Substitutions in a minibinder against a DUF86 domain-containing protein

The target is a DUF86 domain-containing protein from Acetobacteraceae.

Target sequence: MPRSPEERLQDIREAATDLRDFVGSIETAAFHRIPHADRMGFRALKNALTELGEAVKALPADIVARHPRIDWKGFAGLRDLVTHQYFGLDTKRLLPIIQTEIPALLVAVEIELRLEDSSS

Starting binder: MRRRRRDREELERLVLEFLAANGERMSPIIVEAIIDVVLEDPANFEIFIRKILPPDAVAIRRLRAALRRARRSQ

Co-folded model of the target and the binder:
Amino acid sequence: MPRSPEERLQDIREAATDLRDFVGSIETAAFHRIPHADRMGFRALKNALTELGEAVKALPADIVARHPRIDWKGFAGLRDLVTHQYFGLDTKRLLPIIQTEIPALLVAVEIELRLEDSSS
Amino acid sequence: MRRRRRDREELERLVLEFLAANGERMSPIIVEAIIDVVLEDPANFEIFIRKILPPDAVAIRRLRAALRRARRSQ
């Protein structure tokens, strides 16, 4: 069975929440040492970013169009960067994206999840 | 030094310009990360930049020319 738009939104919420909570639980200096000093942290970030980007890429166009301020292409691009492993994980570039883009994404996802509940 | 920075900035500007012209947006921080990867190995143009552009041969040709200029300035 293909995943529904609601299931995709739930996947985004879960991955984005994991990213936000991870960043909030770790000191900036320690975050910047991933992947060098924390290979498990690297794997966790890679997995969460990959799942986030996959679910974002699968969202219906009408959902995406309702939230033009969200960096939808950027989240897909992040997934591509992570899965091709060209940088390892550039945590100096990644940290501000998580701190600024993830909260806005979560707000949009919560709005859409309320709409999906209303239409079922 | 100034030519290197100018050529890189032009490449970045063109990527953002073509995204905007196609009604799309990408964070400049992510675009900068993609440009670093493409400047290291031009094969990455097909992986990262080609995917995010419209199927517009003129846009692609202009970006490839800008990439060649930026690589010569490295």
């Amino acid at each position: 069975m293909p995943r529904s738009p609601e299931e995709r939104l739930q996947d985004i919420r879960e991955a984005a929440t994991d990213l936000r909570d991870f960043v909030g639980s770790i000191e900036t200096a320690a975050f910047h040492r991933i992947p060098h000093a924390d290979r498990m942290g690297f794997r966790a970030l890679k997995n969460a970013l990959t799942e986030l980007g996959e679910a974002v890429k699968a969202l219906p166009a009408d959902i995406v169009a309702r939230h033009p301020r969200i960096d939808w292409k950027g989240f897909a691009g992040l997934r591509d960067l992570v899965t091709h492993q060209y940088f390892g994980l550039d945590t100096k570039r990644l940290l501000p994206i998580i701190q600024t883009e993830i909260p806005a994404l979560l707000v949009a996802v919560e709005i859409e999840l309320r709409l999906e509940d209303s239409s079922s | 030094m100034r030519r290197r920075r100018r050529d890189r900035e032009e490449l970045e500007r063109l990527v953002l310009e073509f995204l905007a012209a196609n009604g799309e947006r990408m964070s400049p921080i992510i675009v900068e990360a993609i440009i670093d990867v493409v400047l290291e190995d031009p094969a990455n143009f097909e992986i990262f930049i080609r995917k995010i552009l419209p199927p517009d041969a003129v846009a692609i040709r202009r970006l490839r020319a800008a990439l060649r200029r930026a690589r010569r300035s490295q």

Every structure and binding outcome here is a prediction from a modelled interface, not a measurement.

In silico, the N44T+K51L variant's affinity declines relative to the starting design, which remains the current lead. Both positions lie in binder helix 3, where Asn44 hydrogen-bonds to target Tyr86 and Lys51 forms a salt bridge with target Asp80. Leucine cannot keep that charge pair, and threonine may not reach the tyrosine. The variant has no reliable pose, and either substitution could be responsible.

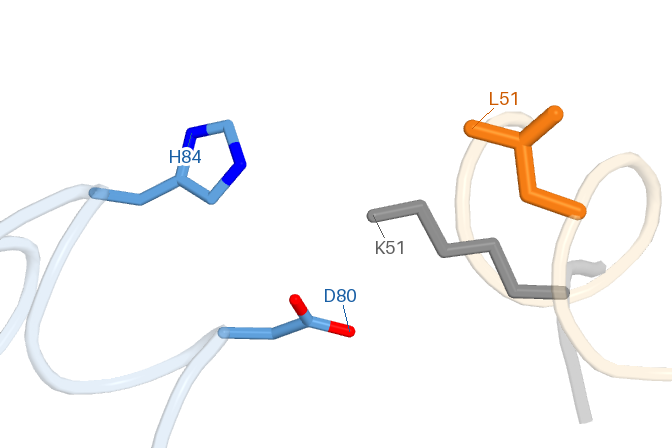
K51L overlaid on the earlier pose near target Asp80 and His84, with the old side chain gray, the new one orange and target residues blue. Throughout, dashed lines are the polar contacts of just the one model drawn; the text follows the consensus of the predictions, so the two can differ.

The binder with E24A+E32Y is a weaker predicted hit than the current lead and is dropped. In the lead, loop residue Glu24 rests against target Lys73, and Glu32 in helix 2 pairs with target Arg93. Removing two acids beside basic target residues plausibly costs attraction, though the variant's placement is too uncertain to confirm it.

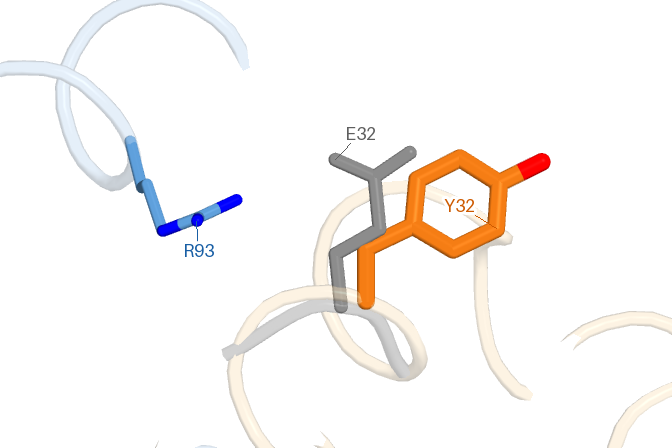
E32Y overlaid on the earlier pose beside target Arg93.

I30M+A33L yields a tighter binder in the model and becomes the current lead. In helix 2, Met30 keeps the isoleucine's contacts with target Gly74, Leu78 and Ile97 and adds Phe75. Ala33 only grazes the target, whereas Leu33 sits against its Leu78, Leu89, Arg93 and Ile97. Elsewhere, binder Ser27 gains a hydrogen bond to target Asp71, while binder Asn44 loses its bond to Tyr86. Better filling of a hydrophobic patch is the likely benefit, but neither substitution can be credited alone.

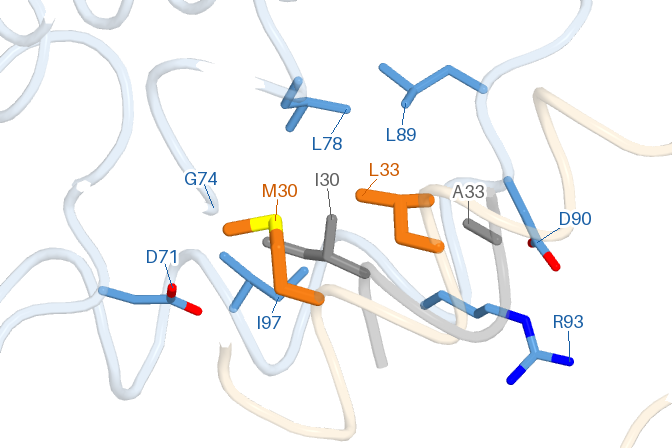
I30M+A33L among target Gly74, Leu78, Leu89, Arg93 and Ile97.

For the binder carrying E24P+E40K, predicted association is strongly disfavored relative to the current lead, which stays. Binder Glu24 now has a salt bridge to target Lys73, while Glu40 in helix 2 only brushes target Phe87 and Gly88. Proline would remove the bridge and constrain the loop, and lysine reverses a charge. Without a dependable pose, the cause remains open.

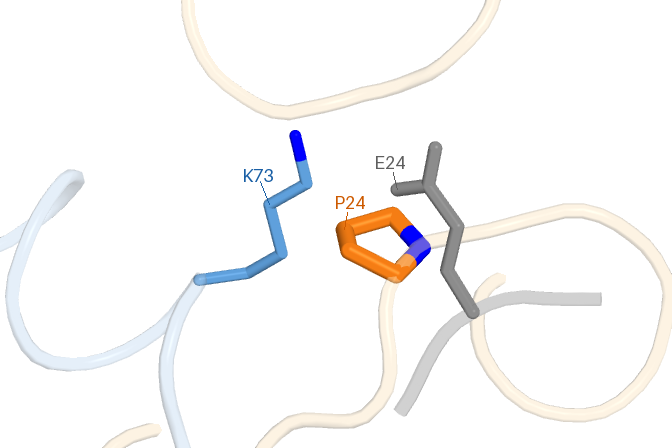
E24P beside target Lys73.

The computed affinity of L33N+V38W falls far below that of the current lead, and the pair is discarded. Asparagine puts a polar amide where binder Leu33 meets target Leu78, Leu89 and Ile97, probably a poor match. Val38 in helix 2 has no consistent target contact, so a bulky tryptophan might instead disturb the binder's fold. The new contacts cannot be assigned with confidence.

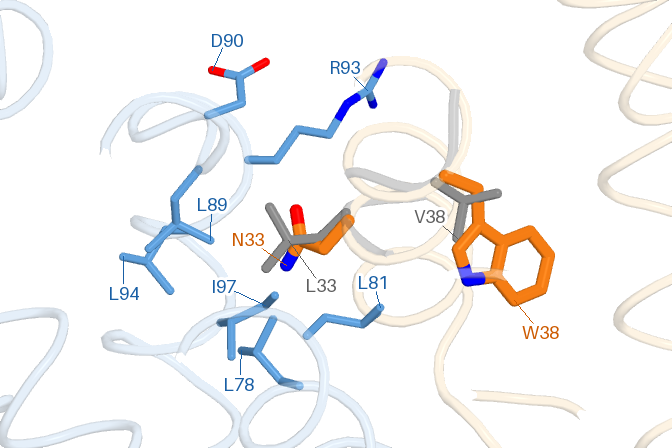
L33N+V38W overlaid on the earlier pose near target Leu78, Leu81, Leu89 and Ile97.

The binder with L33E+D36E is predicted to be a much weaker hit, leaving the current lead in place. Glutamate at binder position 33 would push a charge into the same nonpolar patch, where shedding water is costly. Asp36 in helix 2 pairs with target Arg93 but also lies near target Asp90, and a longer acid retains that like charge. Both explanations are tentative, since no clear binding mode emerges.

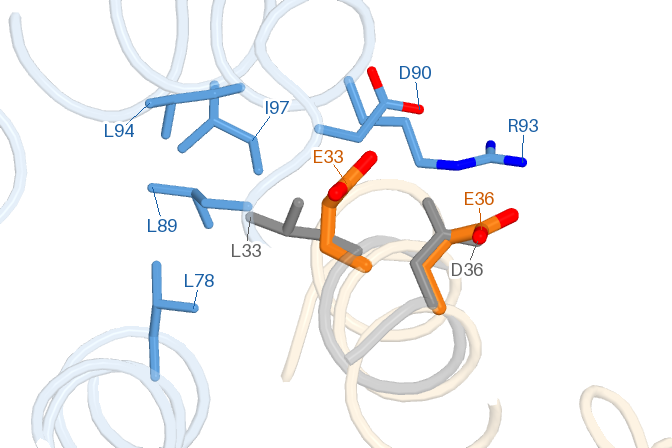
L33E+D36E overlaid on the earlier pose near target Leu78, Asp90, Arg93 and Ile97.

M26R+E32R yields a looser modelled binder than the current lead and is not kept. The binder's loop residue Met26 lies against target Lys73 and Gly74, and its Glu32 pairs with target Arg93. Each new arginine would face a positive target residue, so repulsion is a reasonable guess, although the pose is unresolved.

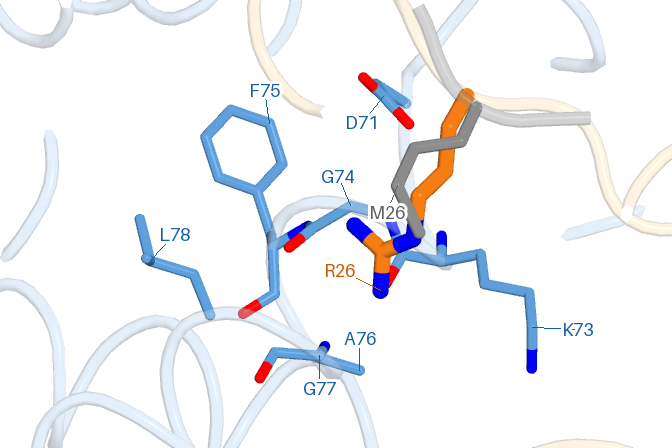
M26R overlaid on the earlier pose near target Asp71, Lys73 and Gly74.

With L19E, computed association is heavily disfavored, and the current lead stands. Leu19 in binder helix 1 touches target Lys73. An acid might seem a good partner for lysine, yet the variant finds no convincing pose. The leucine may be needed to cover the lysine's hydrocarbon stem or to support the binder's own core.

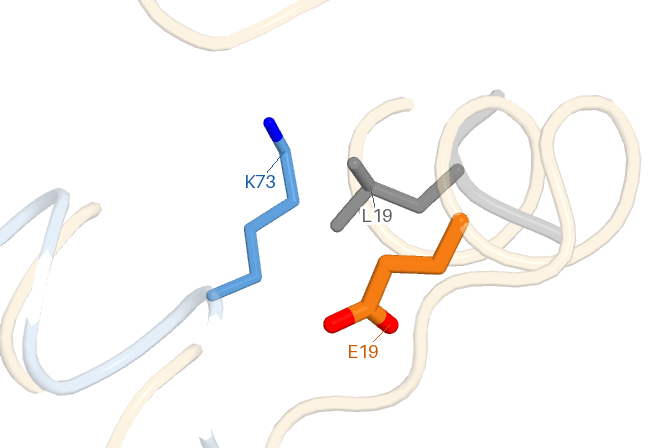
L19E overlaid on the earlier pose beside target Lys73.

In silico, the I29Q variant's affinity improves, making it the current lead. Ile29, early in helix 2, contacts target Pro96 and Ile97. Glutamine keeps the Ile97 contact and adds hydrogen bonds to target Thr100 and Glu101. Its amide appears to suit this polar border of the hydrophobic patch, outweighing a lost bond from binder Arg25 to the backbone of target Ile70.

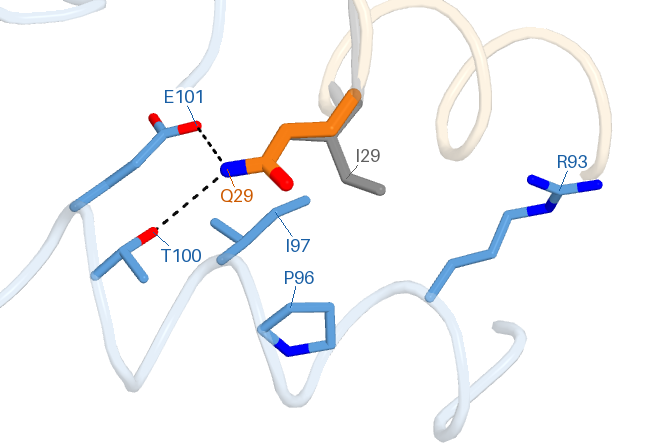
I29Q with target Pro96, Ile97, Thr100 and Glu101.

The binder with S27N is a weaker predicted hit than the current lead, so serine stays. In the loop, Ser27 hydrogen-bonds to target Asp71 and Glu101. Asparagine keeps the Glu101 bond and a backbone bond to Asp71 but loses the side-chain bond to Asp71. Binder Gln29 also loses its bond to Glu101, and Met30 its contact with target Phe75, suggesting that the larger residue unsettles its neighbors.

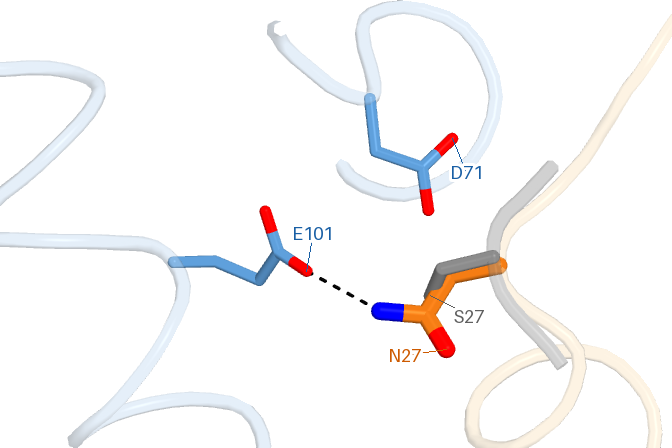
S27N with target Asp71 and Glu101.

D36S, applied to the current lead, yields a tighter predicted binder and is carried forward. Binder Asp36 has a salt bridge to target Arg93 but sits close to the negative Asp90. Serine gives up the bridge and hydrogen-bonds to Asp90 instead. Turning repulsion into a bond seems worth more than the bridge and the packing lost elsewhere, including that of binder Leu33 with target Leu89.

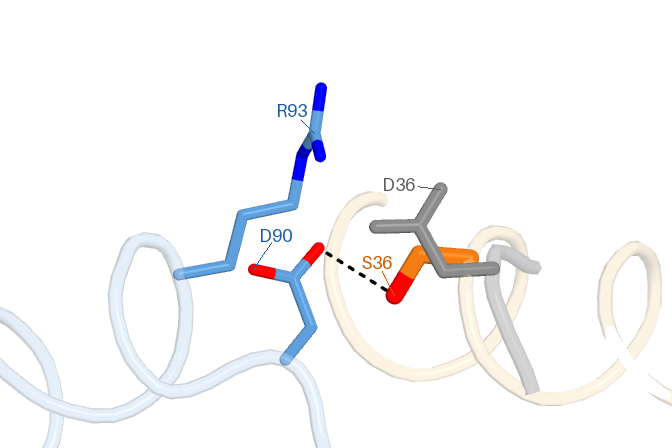
D36S with target Asp90 and Arg93.

For the binder carrying I52F, modelled association is strongly disfavored, and the current lead is unchanged. Ile52 in helix 3 lies against target Gly77 and Leu81 and has a backbone hydrogen bond to Lys73. Phenylalanine keeps the bond and the Gly77 contact but leaves Leu81 for Lys73 and Ala76. Binder Gln29 also parts from target Ile97, so the ring may be too bulky to fit without shifting the binder.

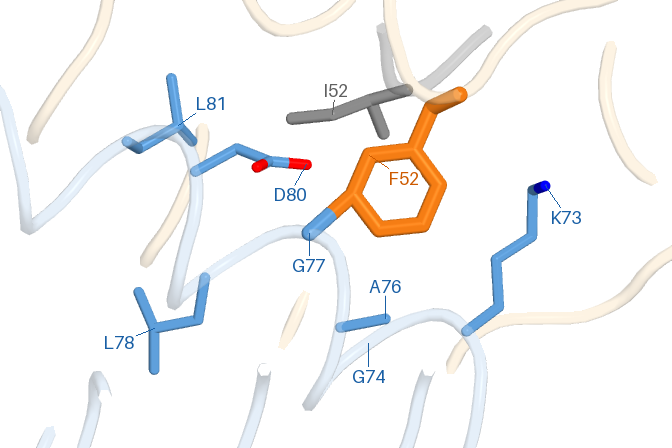
I52F with target Lys73, Ala76, Gly77 and Leu81.

The computed affinity of R8Q is on par with the current lead, which keeps its arginine. Arg8 in helix 1 sits near the like charge of target Arg93, and glutamine makes only glancing contact there. Removing the charge brings no evident gain, perhaps because the repulsion is weak to begin with.

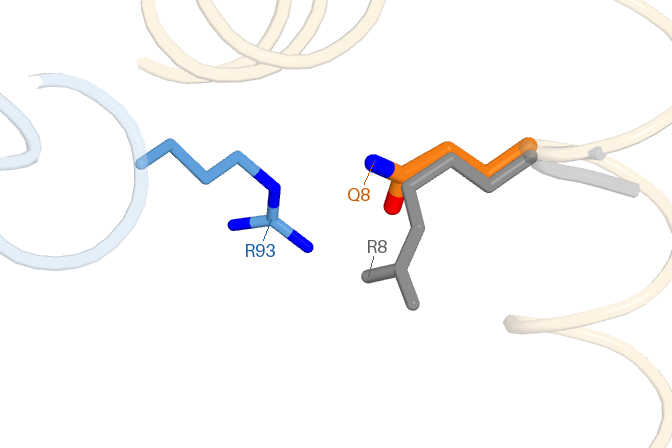
R8Q beside target Arg93.

The binder with I34M+A43R is a stronger predicted hit and becomes the current lead. In helix 2, Ile34 contacts target Leu81, whereas the longer, flexible Met34 also reaches Gly74, Gly77 and Leu78. In helix 3, Arg43 lies against target Tyr86, where alanine has no lasting contact. Methionine plausibly fills the space over the glycines while arginine covers the aromatic ring, but their contributions are not separated.

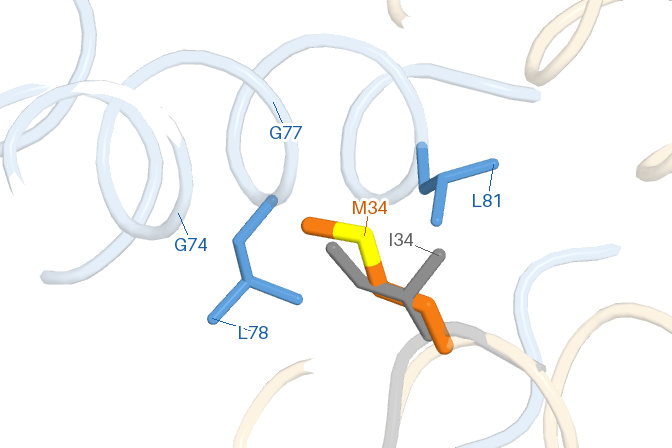
I34M with target Gly74, Gly77, Leu78 and Leu81.

E32A yields a binder predicted to be equivalent to the current lead and is not adopted. By now binder Glu32 only skims target Arg93, and alanine does the same. The acid seems dispensable in this background, which does not establish its worth in the earlier designs where it forms a salt bridge.

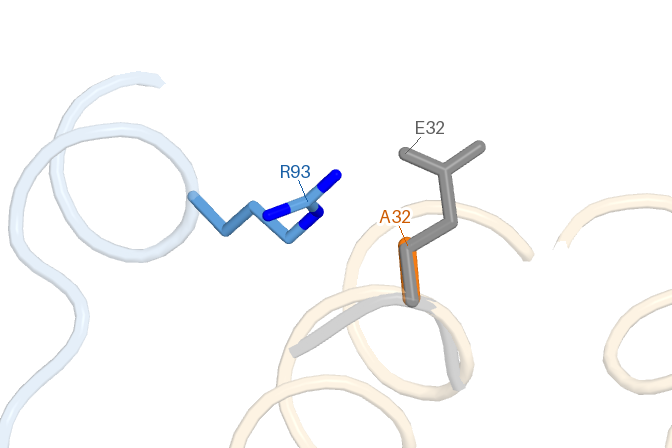
E32A beside target Arg93.

For the binder carrying E40A+I52V, predicted association is on par with the current lead, which is retained. Neither residue at binder position 40 holds a target contact. Val52 keeps the backbone bond to target Lys73 and the contact with Gly77 but no longer reaches Asp80 or Leu81. New contacts from binder Ile47 to target Tyr86 and from binder Phe48 to Leu81 may compensate.

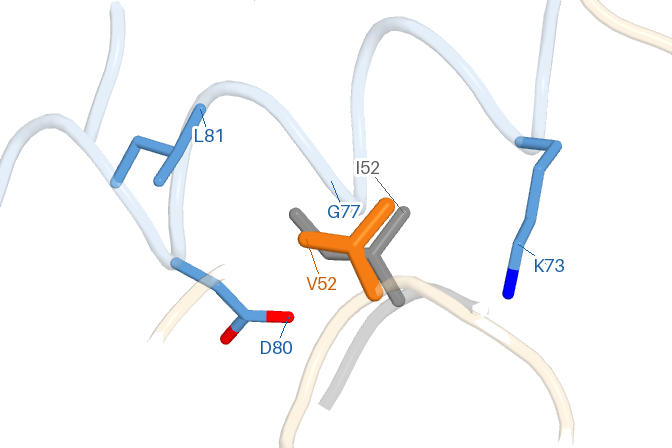
I52V with target Lys73, Gly77, Asp80 and Leu81.

In silico, the N44L+I52V variant's affinity drops sharply relative to the current lead, and it is set aside. Binder Asn44 lightly touches target Leu81, His84, Tyr86 and Phe87, whereas leucine settles against His84. Val52 retains only its backbone bond to target Lys73. Since valine is tolerated in the previous variant, suspicion falls on Leu44 or the combination, though the contacts do not fully explain so large a loss.

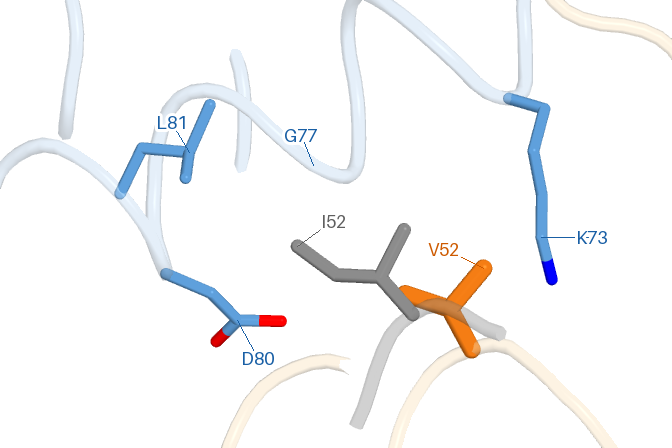
I52V near target Lys73, Gly77, Asp80 and Leu81.

The binder with E32A+I52V is a comparable hit in the model, and the current lead stays. Ala32 scarcely meets target Arg93. Val52 again holds target Lys73 and Gly77 while binder Phe48 picks up Leu81. As E32A alone makes little difference, the smaller branched residue at position 52 appears tolerated but offers no advantage.

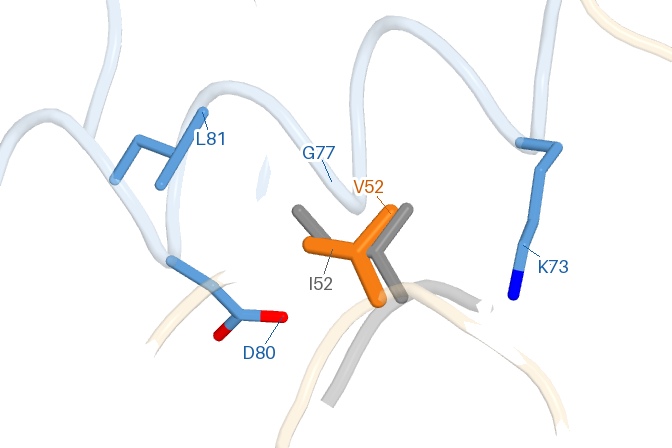
I52V alongside target Lys73, Gly77, Asp80 and Leu81.

The best design overall carries I29Q+I30M+A33L+I34M+D36S+A43R. It is predicted to bind far better than the starting design, and its interface is modelled with confidence.

Final binder: MRRRRRDREELERLVLEFLAANGERMSPQMVELMISVVLEDPRNFEIFIRKILPPDAVAIRRLRAALRRARRSQ

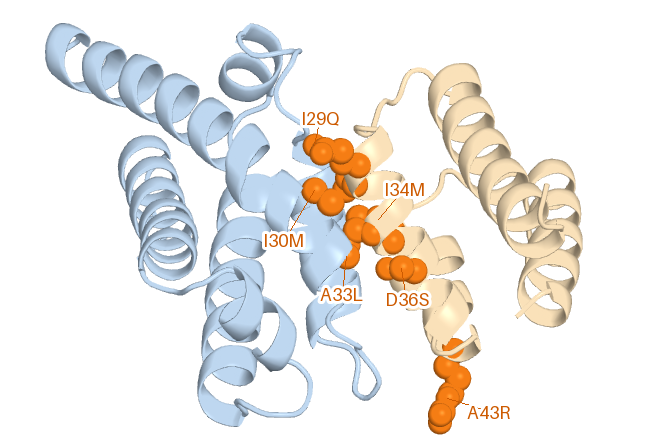
The whole final complex, with the target pale blue, the binder pale orange and side chains that differ from the start as orange spheres.

The predictions favor a hydrophobic face on binder helix 2, with Met30, Leu33 and Met34 covering the target surface around Gly74, Phe75, Gly77, Leu78, Leu81 and Ile97. At its borders they favor neutral hydrogen-bonding side chains: a small Ser27 for target Asp71 and Glu101, Gln29 for target Thr100 and Glu101, and Ser36 for target Asp90. Binder Leu19, Glu24 and Met26 surround target Lys73. On helix 3, the favored design places Arg43 on target Tyr86, Ile47 and Lys51 against target Asp80, and a compact branched residue at position 52 over target Gly77.

The predictions argue most directly against an acid at binder position 19 or 36, asparagine at 27 and phenylalanine at 52. Paired substitutions suggest, less firmly, avoiding polar or charged residues at 33, positive charges facing target Lys73 and Arg93, and replacement of binder Glu24 or Asn44. Neutralizing binder position 8, 32 or 40 in the later designs makes little predicted difference.